# Variants of a minibinder against a *Dendryphion nanum* extracellular globin

The target was an extracellular globin from *Dendryphion nanum*, or possibly one domain of it.

Target sequence: MKCSIFLYFLPLLQARGYPVHQTFALPTTLLTFASLWAGDIGQVTRFLDQAESISPEDFVARATTALAFQLDEFQFKNSLDGFIGQDPLLRAANQTLIGDGTLDMVVDLLEELVKKGKEGIENVKRINEVRCNRILPAVDVYFNAVTASDASFRRLVAARADGCFPRV

Starting binder sequence: MTRREVRRILRASYRRFTRAADEAERAFRAAGDFTPEVERQIRSIRRSIRRLYRRMRSIPPFREVLRESDR

Predicted structure:
């Protein structure tokens, strides 16, 4: 019976000036931002899976589109941080994503792909390595914090590229 | 990439963020929760949307295409 834990804390929130209805607007707002972030992640994932098969003449346009989605991720993360960034459970994830520069590393590697075209294709493996091992687990920590706020929310999981999984 | 394609990508991004911020504000107002603290957070979000839009326009892949069209 975990679905009412926020209702248990409602009197404390009201004592601190939060209206009762704020708990409903806040979880929904957080879910909107997290869902949009998950969508951006999915678009970058799709590009990484398709990269080797994209024709040379289409590659730069597709890589540029992926770069735009990767840059979008900063905004949705920042939006969540404005409301829940002080949660101690997110401190390590934020260190991984921003403090350690992993999101910026993916931006840099995507910029190289745009500049070199398919001649830079080895960067796809490098992007997958940092996303699979560091970025996406940290993003899932954010998503879990958001979906834990309301038992009716389905889980959000950052979509992994095929390159996250070794093939036998 | 064409100037039209780049503009579409950047404007779609800006619209997604702006819509999300507007929906958040509407939800907080409808619930009676649009406190000064919430207002500050949403204002900060809107400022960061504008900063990201400027950043995206200034990086080489986007800037070069947009500059070529302006000639």
């Amino acid at each position: 019976m975990k679905c009412s834990i926020f209702l248990y804390f409602l009197p404390l929130l009201q004592a601190r000036g939060y209206p009762v209805h704020q708990t409903f607007a806040l979880p929904t707002t957080l879910l909107t931002f997290a869902s949009l972030w998950a969508g951006d992640i999915g678009q970058v994932t799709r590009f990484l899976d398709q990269a080797e098969s994209i024709s040379p003449e289409d590659f730069v346009a597709r890589a540029t589109t992926a770069l735009a989605f990767q840059l979008d991720e900063f905004q949705f993360k920042n939006s969540l941080d404005g409301f829940i960034g002080q949660d101690p459970l997110l401190r390590a994830a934020n260190q991984t994503l921003i403090g350690d520069g992993t999101l910026d590393m993916v931006v840099d590697l995507l910029e190289e792909l745009v500049k070199k075209g398919k001649e830079g294709i080895e960067n796809v493996k490098r992007i997958n390595e940092v996303r699979c091992n560091r970025i996406l687990p940290a993003v899932d920590v954010y998503f879990n914090a958001v979906t834990a706020s309301d038992a009716s929310f389905r889980r959000l999981v950052a979509a992994r590229a095929d390159g996250c999984f070794p093939r036998v | 990439m064409t100037r039209r394609e780049v503009r579409r990508i950047l404007r779609a991004s800006y619209r997604r963020f702006t819509r999300a911020a507007d929906e958040a504000e509407r939800a907080f107002r409808a619930a009676g929760d649009f406190t000064p603290e919430v207002e500050r957070q949403i204002r900060s979000i809107r400022r960061s949307i504008r900063r990201l839009y400027r950043r995206m326009r200034s990086i080489p892949p986007f800037r070069e295409v947009l500059r070529e069209s302006d000639r």

All structures and changes in binding reported here were predicted by computation, and none was measured.

## Variant 1: L52H

Leu52, in binder helix 2, rested against the target's Leu71. With L52H, the predictions suggested, the binder might well bind more avidly, and this variant became the baseline.

His52 kept the Leu71 contact, reached the target's Gln75 and hydrogen-bonded to its Asp72. The ring probably suited this mixed patch because it offered both a flat packing face and a polar edge.

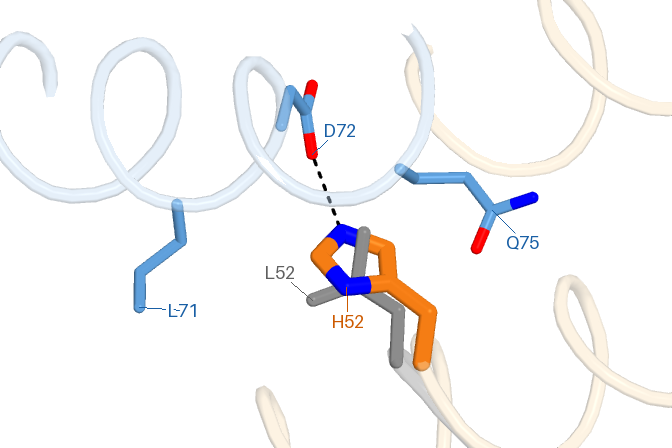
L52H beside target Leu71, Asp72 and Gln75, with the old side chain gray, the new one orange and target residues blue. Each close-up shows one of several predicted models, with close polar atoms joined by dashes; the text follows the consensus of the predictions, so the two can differ.

## Variant 2: R16Y, Q41T, I49S

Arg16, in binder helix 1, formed salt bridges with target Asp40 and Asp72 and touched Phe76. In helix 2, Gln41 lay against target Gly82 and Phe83, hydrogen-bonding to the Gly82 backbone, while Ile49 met Gln75. Relative to the baseline, the mutations did not appreciably alter the predicted association and were not kept.

Tyr16 traded the salt bridges for packing against Leu36, Thr41 lost the backbone bond, and Ser49 hydrogen-bonded to Gln75 as binder Ser48 stopped doing so. Gains and losses may have cancelled.

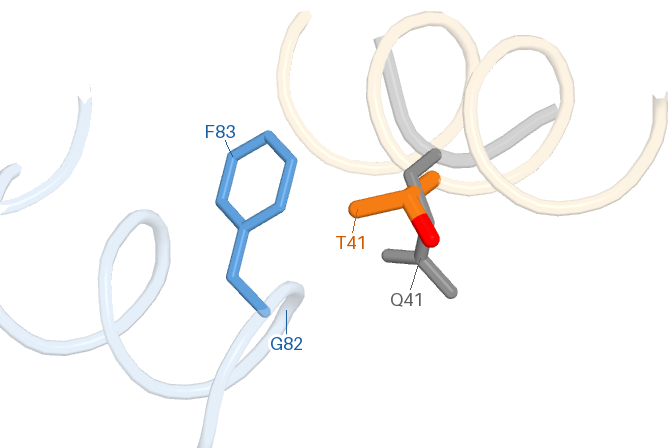
Q41T beside target Gly82 and Phe83.

## Variant 3: E23S, A27P, S48A

In binder helix 1, Glu23 grazed target Thr32 and Ala27 sat against Ala25; Ser48, in helix 2, hydrogen-bonded to Gln75. Together these mutations decreased the binder's predicted affinity and were discarded.

Ser23 only brushed the target and Pro27 still met Ala25, but Ala48 could not form the hydrogen bond, and binder Ile49 also left Gln75. Proline may have strained the helix too, though no mutation could be blamed individually.

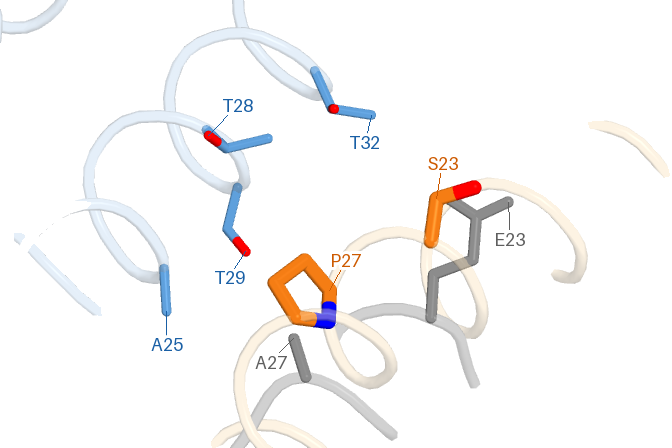
A27P and E23S near target Ala25, Thr28, Thr29 and Thr32.

## Variant 4: I42V

Ile42, in binder helix 2, made only glancing contact with target Phe83. Note on I42V: predicted binding stayed put, as did the baseline.

The shorter valine had no consistent target partner, suggesting that the original contact contributed little.

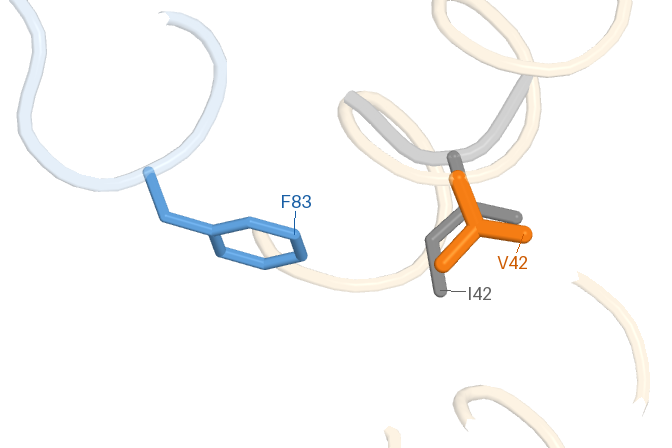
I42V near target Phe83.

## Variant 5: R16K, A27L, I59N

Binder Arg16 paired with target Asp40 and Asp72 and touched Phe76, while Ala27 met Ala25. Ile59, in the loop after helix 2, skimmed target Leu67 and Leu71. With these mutations, the binder was expected to bind more avidly, and all three entered the baseline.

Lys16 preserved the salt bridges and Phe76 contact while adding Leu36. Leu27 reached Thr28 as well as Ala25, and Asn59 settled against Leu71 and hydrogen-bonded to Glu111. Elsewhere, binder Phe62 gained Leu67 and binder Ile45 lost Phe33. Extra packing and the new hydrogen bond plausibly helped, but the credit could not be divided.

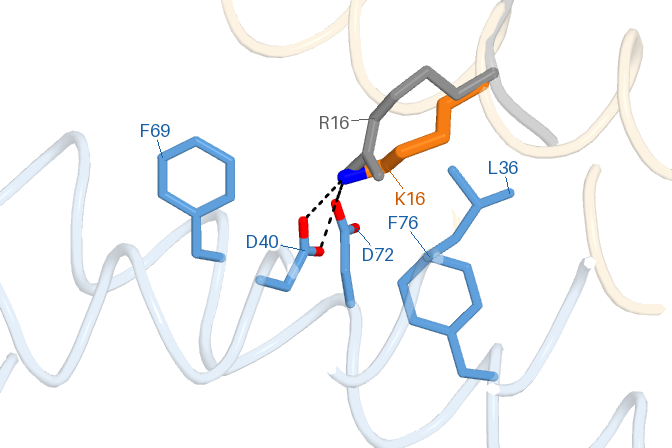
R16K among target Leu36, Asp40, Phe69, Asp72 and Phe76.

## Variant 6: F28R, Q41Y, H52Q

Phe28, in binder helix 1, nestled among target Ala25, Leu26, Thr29 and Phe83. Binder Gln41 engaged Gly82 and Phe83, and His52 engaged Leu71, Asp72 and Gln75. Relative to the baseline, the mutations greatly weakened the predicted association and were dropped.

The binder adopted a different pose, with Arg28 hydrogen-bonded to target Gln86, Tyr41 bonded to the Asp81 backbone, and Gln52 against Phe74 and Gln75. Putting a charge into Phe28's largely nonpolar site was one plausible cause.

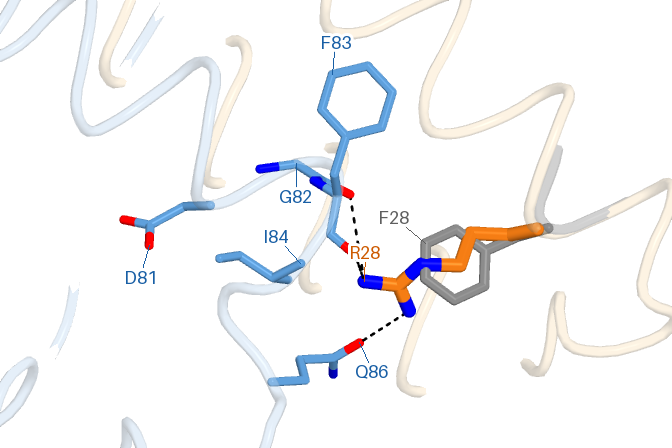
F28R near target Asp81, Gly82, Phe83, Ile84 and Gln86, with the baseline binder superimposed on the variant's pose.

## Variant 7: I45T, S48T, P61K

In binder helix 2, Ile45 contacted target Ser79 and Phe83, and Ser48 hydrogen-bonded to Gln75 and Asn78. Pro61, in helix 3, lay against target Leu67 and Val114. These changes sharply decreased the binder's predicted affinity and were not retained.

The complex could not be modelled reliably, so new contacts were unknown. Thr45 offered less nonpolar surface and Thr48 might have crowded its partners, but neither effect was separable from that of Lys61.

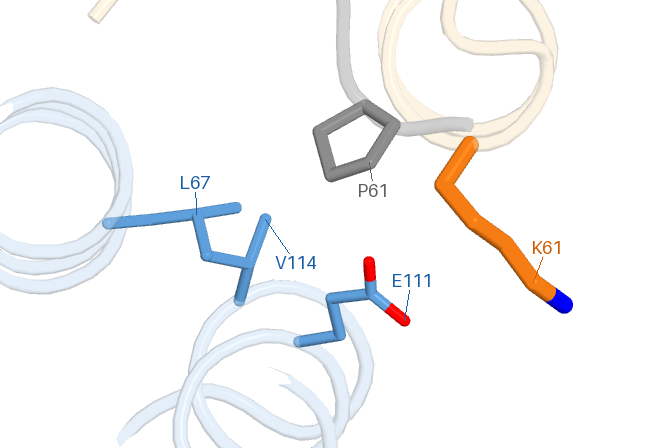
P61K overlaid on the baseline pose, near target Leu67, Glu111 and Val114.

## Variant 8: R67A

Arg67, in binder helix 3, had no persistent contact with the target. Note on R67A: computed binding held steady, and the baseline stood.

Ala67 made no lasting contact either, as expected away from the interface.

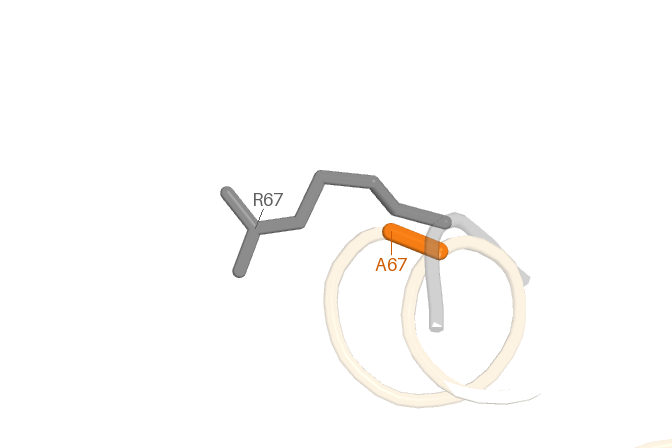
R67A, with no target residue near enough to draw.

## Variant 9: S48I, H52E, N59S

Binder Ser48 hydrogen-bonded to target Gln75 and Asn78, His52 to Asp72, and Asn59 to Glu111; the last two also touched Leu71. With these mutations, the binder was predicted to bind far less avidly, and they were set aside.

No dependable placement emerged. Glu52 would have brought a negative charge next to Asp72, and Ile48 lacked a hydrogen-bonding side chain. Either, or the shorter Ser59, could have contributed.

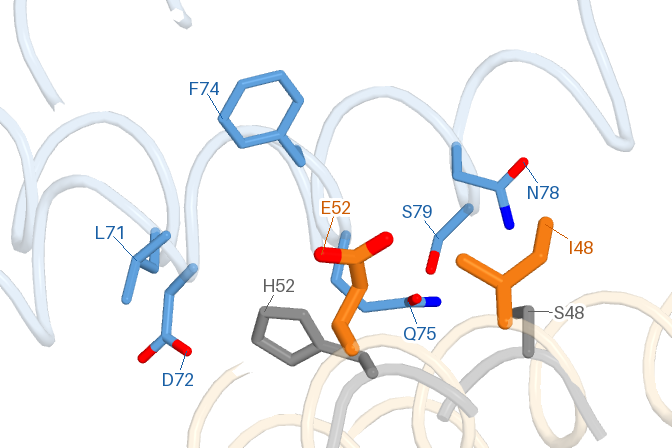
H52E and S48I overlaid on the baseline pose, near target Leu71, Asp72, Phe74, Gln75, Asn78 and Ser79.

## Variant 10: A30S, H52L, P61T

Ala30, in binder helix 1, had no regular target partner. Binder His52 contacted Leu71, Asp72 and Gln75, and Pro61 contacted Leu67 and Val114. Relative to the baseline, the mutations severely weakened the modelled association and were rejected.

The binder's position became uncertain. Leu52 could not hydrogen-bond to Asp72, yet the starting design had docked with leucine there, so the other mutations or the combination probably mattered.

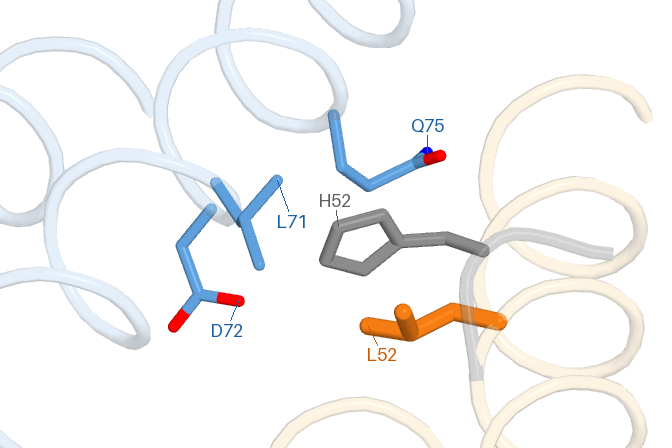
H52L overlaid on the baseline pose, beside target Leu71, Asp72 and Gln75.

## Variant 11: D33E

Asp33, in the loop after binder helix 1, lightly touched target Thr23. The D33E change did not noticeably alter predicted affinity and was not adopted.

The longer Glu33 hydrogen-bonded to the backbone of target Ala25, while binder Leu27 lost contact with that residue. One interaction may simply have replaced the other.

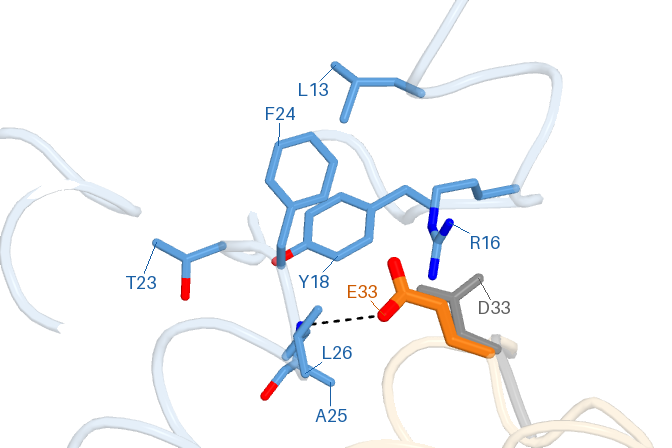
D33E near target Arg16, Tyr18, Thr23, Phe24, Ala25 and Leu26.

## Variant 12: I9R, A20V, M56N

In binder helix 1, Ile9 brushed target Thr65 and Ala68, and Ala20 faced Phe33. Met56, in helix 2, lay across target Ala68 and Leu71. Note on these mutations: predicted binding went down steeply, and none was kept.

There was no trustworthy pose to inspect. Asn56 would have put a short polar group against a nonpolar patch, although the bulkier Val20 or charged Arg9 might also have interfered.

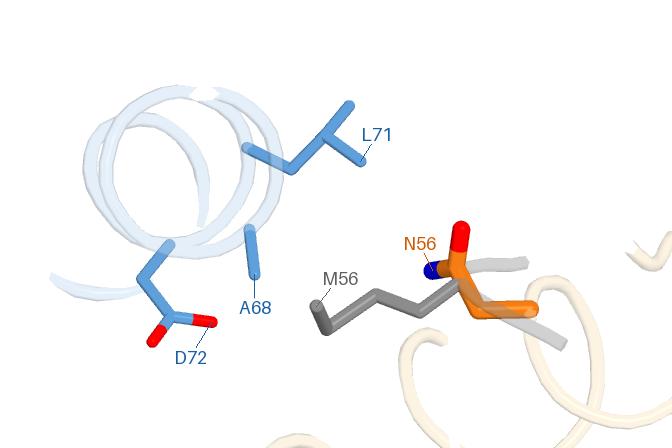
M56N overlaid on the baseline pose, beside target Ala68, Leu71 and Asp72.

## Variant 13: S13D, A24V, M56F

In binder helix 1, Ser13 hydrogen-bonded to target Asp72 and Ala24 sat against Thr29; Met56 covered Ala68 and Leu71. With these mutations, the binder looked likely to bind much less avidly, so the baseline remained.

The prediction found no convincing arrangement. Asp13 might have been repelled by Asp72, and Val24 or the rigid Phe56 might not have fitted, but these possibilities remained unresolved.

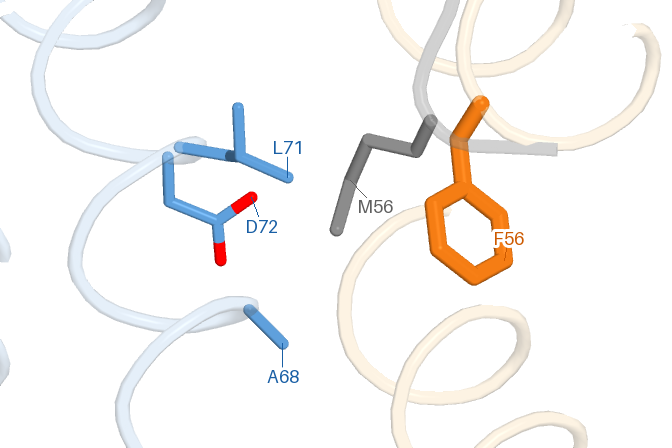
M56F overlaid on the baseline pose, beside target Ala68, Leu71 and Asp72.

## Variant 14: Q41H

Binder Gln41 leaned on target Gly82 and Phe83 and hydrogen-bonded to the Gly82 backbone. Relative to the baseline, Q41H left the predicted association essentially unchanged and was not carried forward.

His41 reproduced these interactions, its ring apparently standing in for the amide as a hydrogen-bond donor.

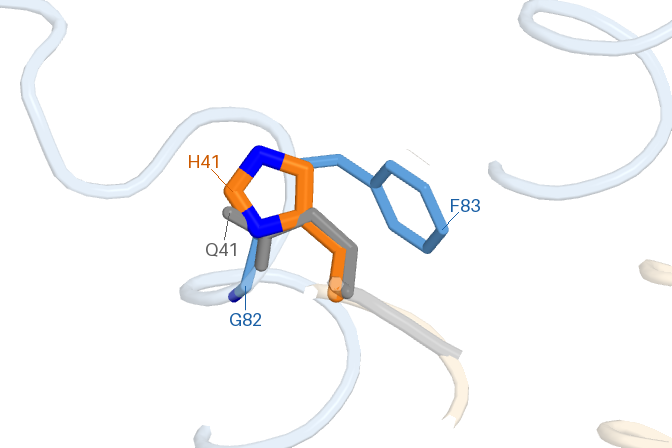
Q41H beside target Gly82 and Phe83.

## Variant 15: F62M

Phe62, in binder helix 3, spanned target Thr64, Leu67 and Ala68. The F62M change made little difference to computed affinity, and phenylalanine stayed.

Met62 retained only Ala68. Binder Pro61 gained contact with Glu111, while binder Ser48 lost its bond to Asn78. The contacts did not readily explain why these losses cost so little.

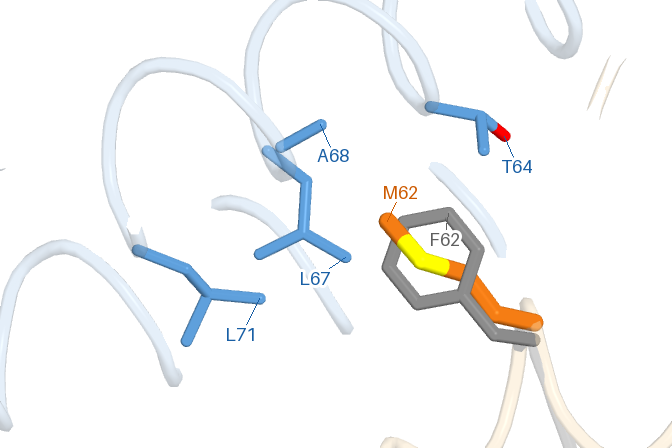
F62M near target Thr64, Leu67, Ala68 and Leu71.

## Variant 16: I9V, A31I, Q41T

In binder helix 1, Ile9 grazed target Thr65 and Ala68, and Ala31 grazed Ala25; Gln41 engaged Gly82 and Phe83. Note on this trio: predicted binding stayed about level, and the baseline was unchanged.

Val9 skimmed Ala68 and Ile31 fitted against Thr23 and Ala25, while binder Phe28 lost Thr29. Thr41 again kept its packing without the backbone hydrogen bond, suggesting that this bond was dispensable.

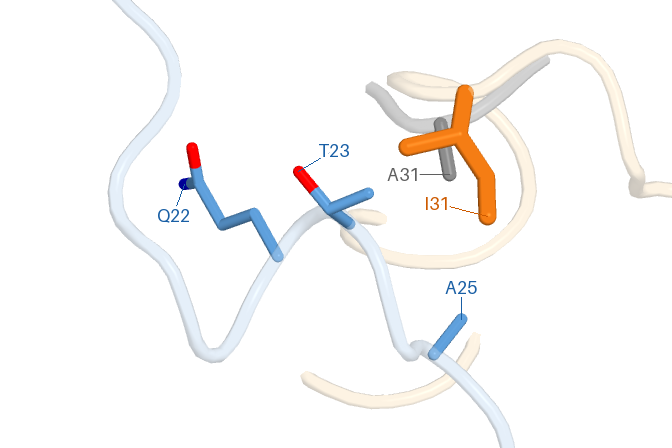
A31I near target Gln22, Thr23 and Ala25.

## Variant 17: P61R

Binder Pro61 rested against target Leu67 and Val114. With P61R, the binder was expected to bind much as before, and the mutation was not taken up.

Arg61 kept both contacts and reached Glu111, though binder Asn59 lost Leu71. Arginine's hydrocarbon stem probably replaced proline's packing. Losing proline was therefore unlikely to explain variants 7 and 10 by itself.

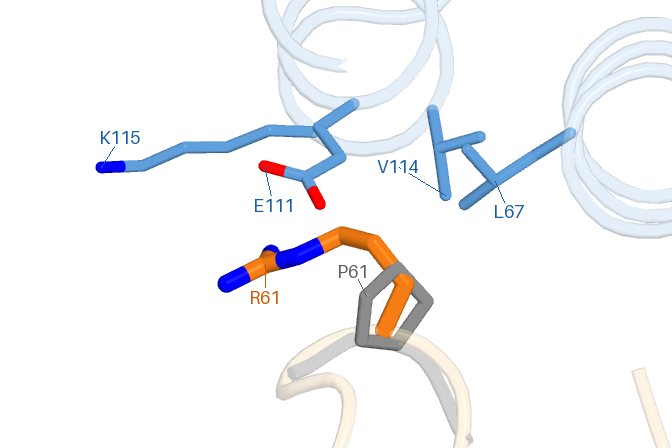
P61R near target Leu67, Glu111, Val114 and Lys115.

## Variant 18: M56S

Binder Met56 covered target Ala68 and Leu71. Relative to the baseline, M56S drastically weakened the predicted association and was discarded.

This mutation alone left the binder without a reliable placement. Serine was probably too small and polar to cover the patch. Variants 12 and 13 were consistent with a need for a long, flexible, nonpolar side chain here, though both carried other mutations.

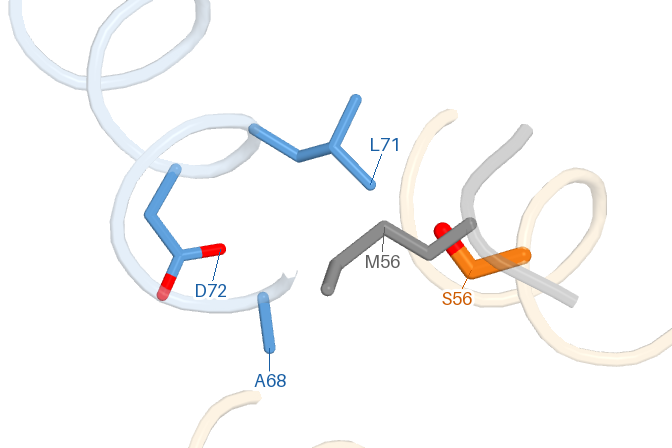
M56S overlaid on the baseline pose, beside target Ala68, Leu71 and Asp72.

## Variant 19: I9V

Binder Ile9 lay in loose contact with target Thr65 and Ala68. The I9V change did not meaningfully alter predicted affinity, and isoleucine was retained.

Val9 brushed the same residues, so the missing methyl group apparently mattered little.

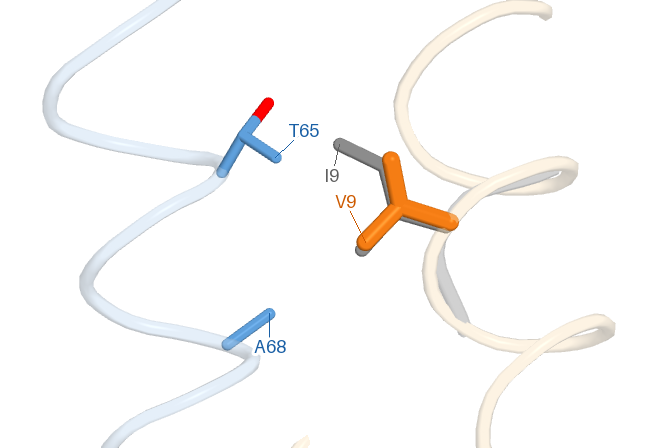
I9V near target Thr65 and Ala68.

## The final design and what the predictions favored

The best design was variant 5, carrying L52H, R16K, A27L and I59N. Its interface was modelled with confidence, and it was predicted to bind better than the starting design.

Final binder sequence: MTRREVRRILRASYRKFTRAADEAERLFRAAGDFTPEVERQIRSIRRSIRRHYRRMRSNPPFREVLRESDR

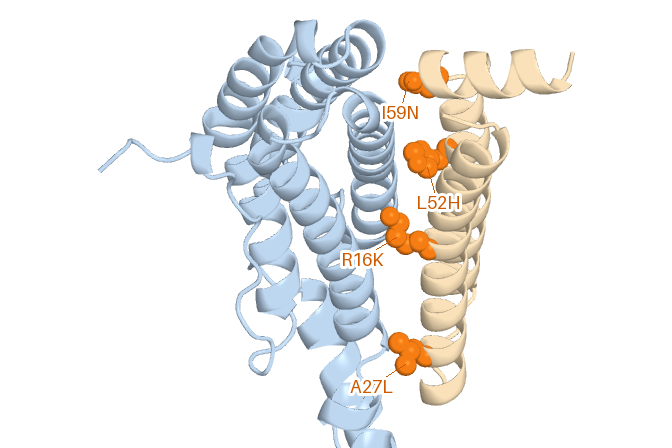
The final complex, with the target pale blue, the binder pale orange and side chains differing from the start as orange spheres.

The predictions favored polar partners around the target's Asp72: binder His52, the only mutation shown to help by itself, together with Ser13 and Lys16, which also paired with Asp40. Nearby, binder Ser48 hydrogen-bonded to Gln75 and Asn78, and Phe17 lay against Gln75 and Phe76.

On either side, they favored nonpolar packing. Binder Met56, over target Ala68 and Leu71, was the clearest requirement, accompanied by Pro61, Phe62 and Asn59, whose amide reached Glu111. At the other end, binder Phe28 and Ile45 met target Phe83, Leu27 covered Ala25 and Thr28, and the small Ala20 and Ala24 faced Phe33 and Thr29. Conservative changes at binder positions 9, 33 and 42, and the single substitutions tried at 41, 61, 62 and 67, were tolerated without predicted gain.

Above all, the predictions argued against a small polar residue at binder position 56. Less directly, because these mutations came in groups, they cautioned against acidic residues at 13 or 52, a charge at 28, proline at 27, extra bulk at 20 or 24, and replacing Ile45 or Ser48.